Client: The target is pectinesterase inhibitor 11-like, from Camellia sinensis.

Target sequence: MARPTLQLLLLALYVLYISGTGESAALANIIKARTMLTTSLATAGSIKANILKLKTLKGLKATDSKVLKDCLGNVEESVDKLSQSVREIKFLGQVKGDKFVFHRGNVQTWTSTALTEINDCEEGLSGKALDRKIKGSVQGQVTNAKKLISNALATINQLAQ

Starting minibinder: MSREERRREALARASAAVDNPGSEQADAALRDLEQMIADGELDPLDLLFLQRLAAHHARSLERRIRRTGRADSPRYARRRRILTELMRIVRRAQ

Consultant: Nothing here is measured; every structure and outcome is a computed prediction.

Client: How would you characterise the impact of the first step, binder substitutions H56T and H57Y, on the bound state?

Consultant: It is predicted to be greatly destabilised. On binder helix 3, H56 lies against target K81, T109, W110 and T113, while H57 touches target S112 and T113 and hydrogen-bonds to S112. The variant has no reliable pose, and this step cannot separate the two substitutions.

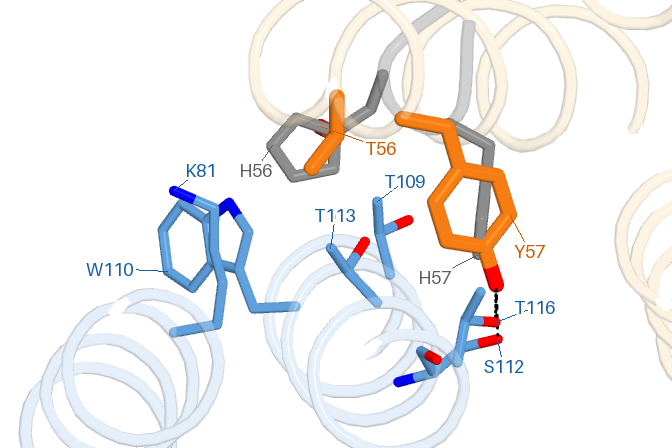
H56T and H57Y near target K81, T109, W110, S112 and T113, with old side chains gray, new ones orange and target residues blue. Dashes in these pictures mark polar contacts in a single prediction; the description keeps to bonds found in a majority of the models.

Client: Is H57T with R78K bad news for binding?

Consultant: Yes, very bad news, as modelled. Binder R78, on helix 4, only grazes target E123, so losing the better-connected histidine is the likelier cause. The new contacts are too uncertain to describe.

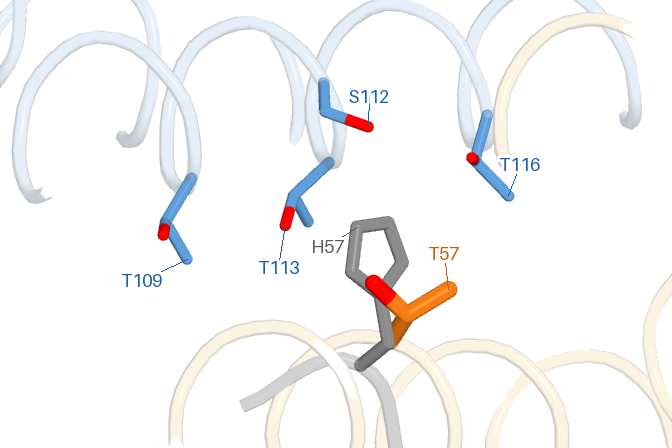
H57T beside target T109, S112, T113 and T116.

Client: Claim: H57Y alone and the running best bind about equally. True or false?

Consultant: False; predicted binding is far worse, with no dependable pose. This substitution suffices to do the damage, perhaps because tyrosine cannot reproduce histidine's fit against target S112 and T113.

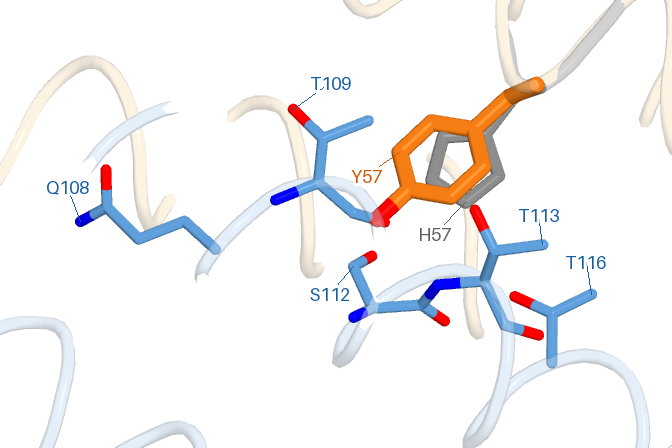
H57Y laid onto the earlier design's pose, near target Q108, S112 and T113.

Client: Does the binder bind better with T68Y?

Consultant: No, it is predicted to bind about the same, so threonine stays. This helix 3 position trades glancing contact with target K66 and D70 for packing against G73, while binder D19 loses target L115. The changes may offset each other.

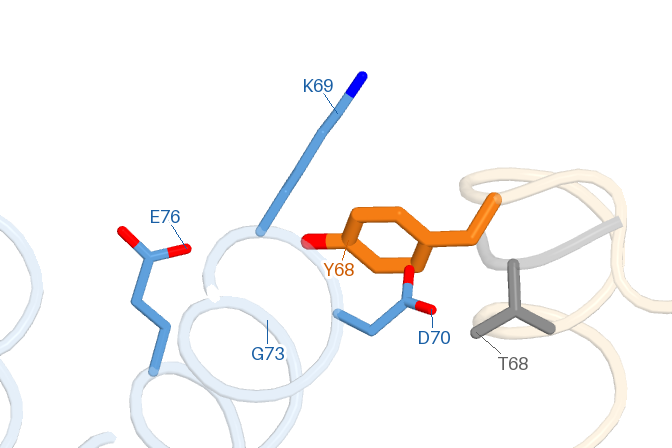
T68Y beside target K69, D70, G73 and E76.

Client: Compare H57S with the running best: which binds more tightly?

Consultant: The running best, by a wide predicted margin. The variant cannot be placed with confidence. Serine is small and polar, so excess bulk alone seems not to explain this position's sensitivity.

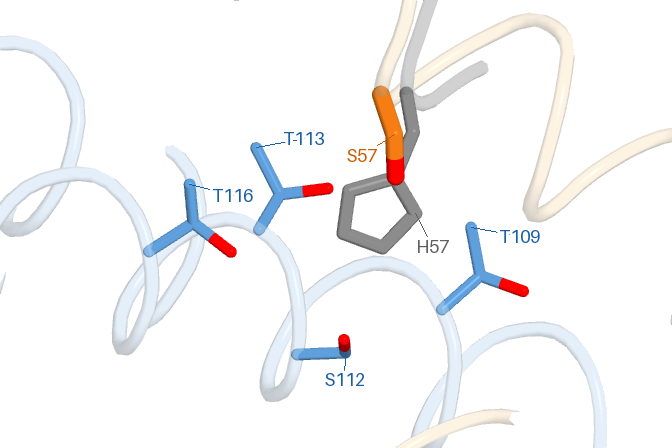
H57S near target T109, S112, T113 and T116.

Client: Briefly: V18S with H57Q, and binding?

Consultant: The pair severely impairs predicted binding, leaving no trustworthy pose. Binder V18, on helix 1, just brushes target T116. Glutamine offers hydrogen bonding without histidine's ring, which may matter, though its effect is not isolated.

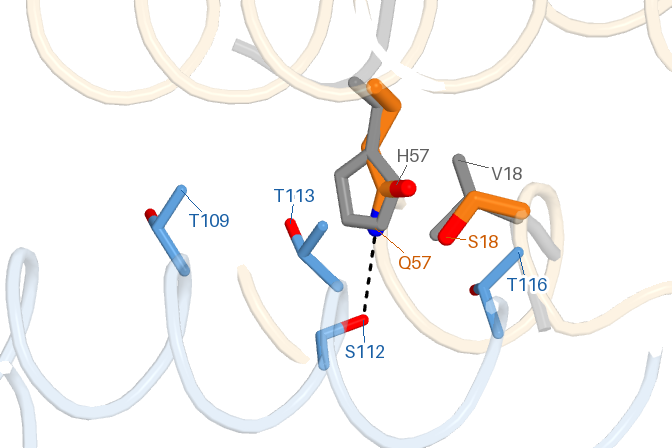
V18S and H57Q with target T109, S112, T113 and T116.

Client: How does H57Y with R64S affect the bound state?

Consultant: It is strongly destabilised in the prediction. Here binder Y57 does hydrogen-bond to target S112, packing against T109 and S112 but no longer T113. Further along helix 3, R64S exchanges salt bridges with target E117 and D120 for a hydrogen bond to E117. Since H57Y alone is already so costly, the price of those bridges is unclear.

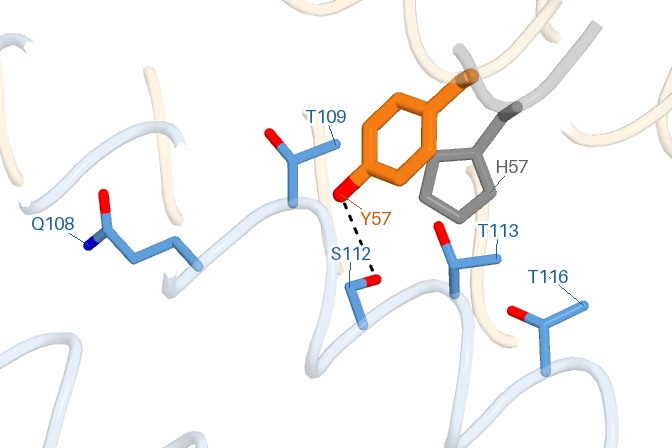
H57Y among target Q108, T109, S112, T113 and T116.

Client: Is H57F bad news for binding?

Consultant: Yes, computed binding is far worse, and the pose is unresolved. Phenylalanine keeps a flat ring but cannot hydrogen-bond to target S112. Together, the variants suggest that this spot needs both histidine's compact shape and its polarity.

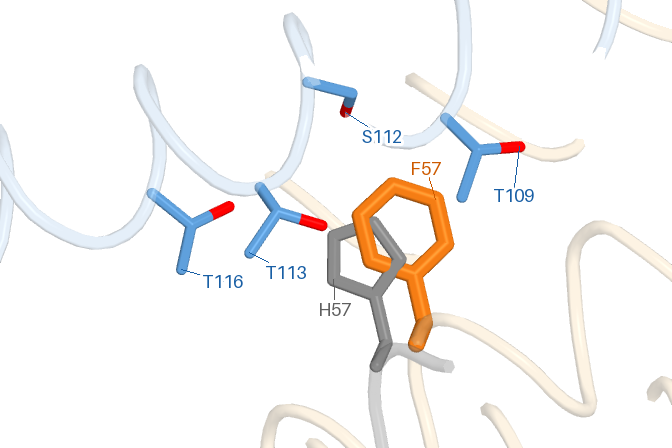
H57F beside target T109, S112, T113 and T116.

Client: Claim: R52L and the running best bind about equally. True or false?

Consultant: False; the variant is predicted to bind worse. On binder helix 3, R52 rests against target F102 and hydrogen-bonds to N106. Leucine, shorter and nonpolar, makes no lasting contact. Binder helix 1 gains some packing, apparently too little to compensate.

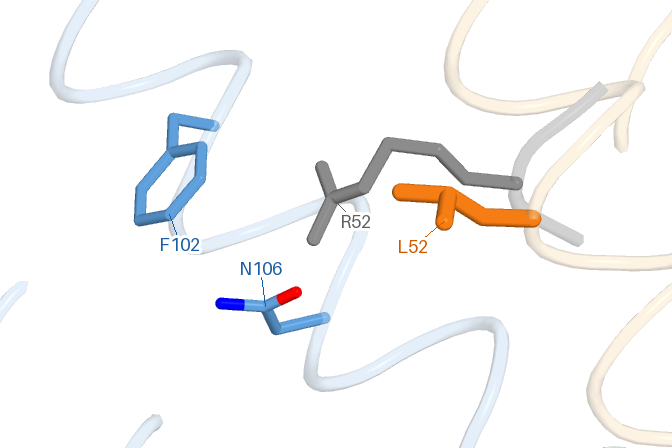
R52L with target F102 and N106.

Client: Does the binder bind better with L11Y and T68S?

Consultant: Yes, predicted binding improves, and this pair becomes the running best. On binder helix 1, L11 hardly reaches target Q108, whereas the larger tyrosine packs against it. Binder F49 also gains target V101. Binder S68 merely skims target K66, so tyrosine looks the likelier contributor, though this step alone cannot show that.

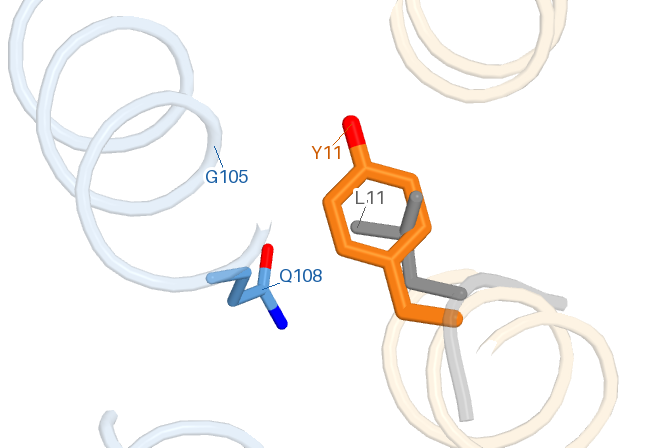
L11Y with target G105 and Q108.

Client: Which binds more tightly, the variant with R7L and H57I or the running best?

Consultant: The running best is expected to, by far. The variant has no reliable pose. On binder helix 1, R7 touches target V101 and sits near the like-charged R104. Leucine might ease that repulsion, but isoleucine's side chain cannot keep the hydrogen bond to target S112, probably the larger effect.

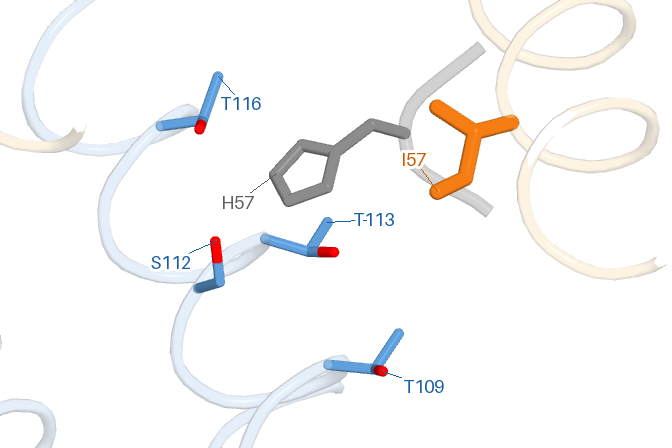
H57I laid onto the earlier design's pose, near target T109, S112, T113 and T116.

Client: Briefly: L53Q and binding?

Consultant: It impairs predicted binding. Either side chain on binder helix 3 meets target T109, but leucine may suit threonine's methyl group better than a polar amide does. Binder H56 also loses target T113, and binder R8 approaches the like-charged target R104.

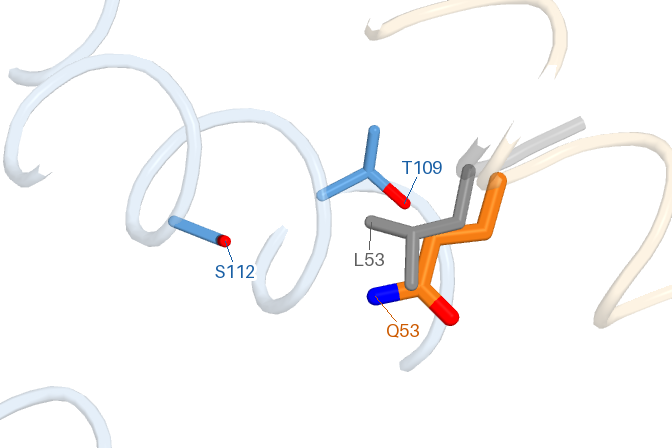
L53Q with target T109 and S112.

Client: How would you characterise the impact of S68T on the bound state?

Consultant: It is stabilised in the model, giving a new running best. Where serine only skims target K66, the restored threonine makes a backbone hydrogen bond with it and packs against target D70, plausibly helped by its extra methyl group. L11Y is now the sole difference from the start, so it earns the credit for the net gain.

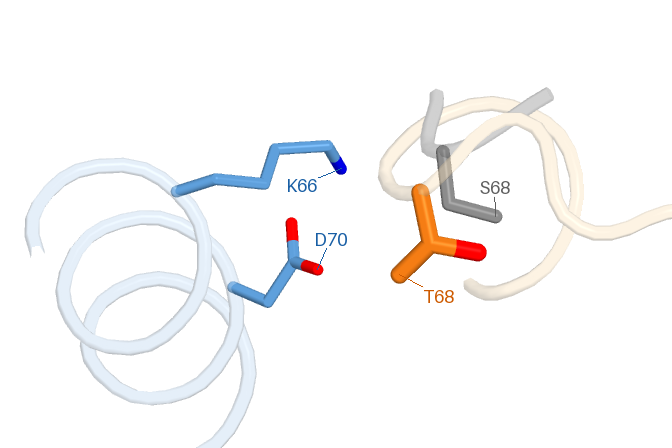
S68T with target K66 and D70.

Client: Is S15I bad news for binding?

Consultant: No, it's very good news: predicted binding is far better, and S15I joins the running best. On binder helix 1, serine scarcely touches target L153 and N157. Isoleucine packs against target Q108 and L153, probably burying nonpolar surface that serine leaves uncovered. Binder R8, Y11 and A12 gain packing on target R104, V101 and N157 respectively, although binder H56 loses target K81 and W110.

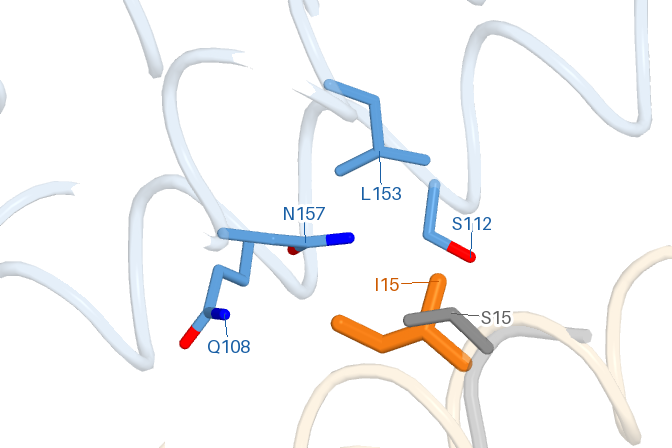
S15I among target Q108, S112, L153 and N157.

Client: Claim: the variant with D19K and Y76E binds about as well as the running best. True or false?

Consultant: True, as predicted, so neither is kept. On binder helix 1, D19K trades a hydrogen bond to target S112 for packing against L115 and L153. On helix 4, Y76E replaces packing and a hydrogen bond with target D120 by a nearby like charge. Binder R79 gains a salt bridge to target D120, while binder R64 loses its bridge to target E117. Gains and losses may cancel.

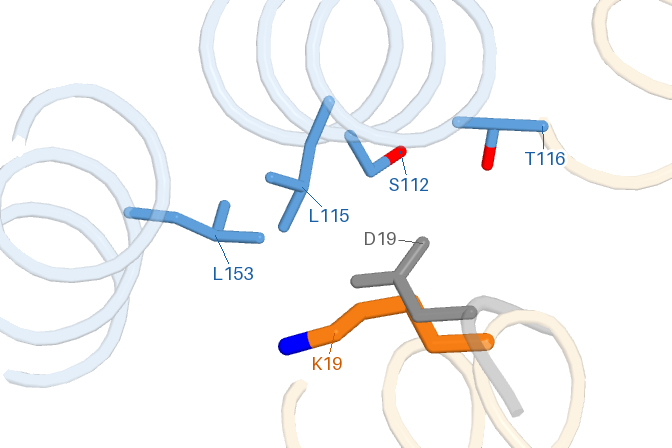
D19K among target S112, L115, T116 and L153.

Client: Does the binder bind better with F49Y?

Consultant: No, modelled binding is about the same, and phenylalanine stays. The ring on binder helix 3 shifts from target G105 to V101 and F102. Binder H56 gains contacts as helix 1 loses some, so the added hydroxyl brings no evident net benefit.

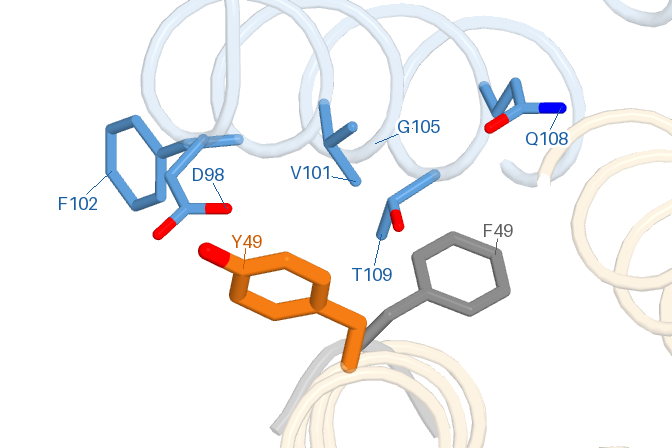
F49Y near target V101, F102 and G105.

Client: Which design ranks best overall?

Consultant: The one carrying L11Y and S15I, predicted to bind far better than the start, with a confidently modelled interface.

Its sequence: MSREERRREAYARAIAAVDNPGSEQADAALRDLEQMIADGELDPLDLLFLQRLAAHHARSLERRIRRTGRADSPRYARRRRILTELMRIVRRAQ

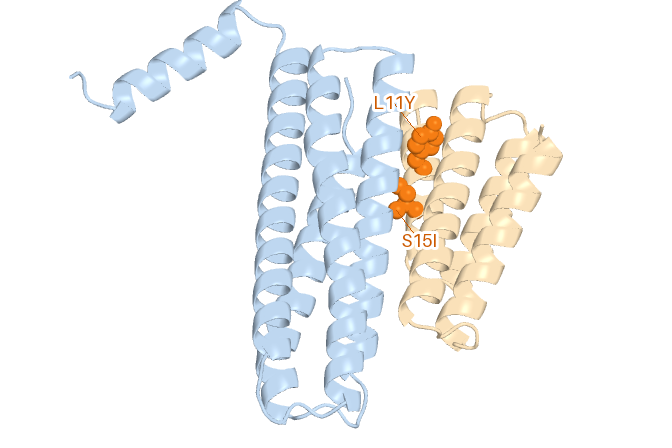
The whole final complex, target pale blue and binder pale orange, with the L11Y and S15I side chains as orange spheres.

Client: What does this target want from a binder?

Consultant: The predictions favor substantial packing side chains on binder helix 1: tyrosine at 11 against target V101 and Q108, and especially isoleucine at 15 against Q108 and L153. On helix 3, they favor histidine at 57 against target S112 and T113, leucine at 53 against T109, arginine at 52 against F102, and threonine over serine at 68. Either phenylalanine or tyrosine serves at 49. Binder R63, R64 and R75 pair with the target's acidic E77, E117, D120 and E123, though no step isolates their worth.

They disfavor serine at binder position 15, leucine at 52, glutamine at 53 and, above all, replacing H57: every variant without it has far worse predicted binding.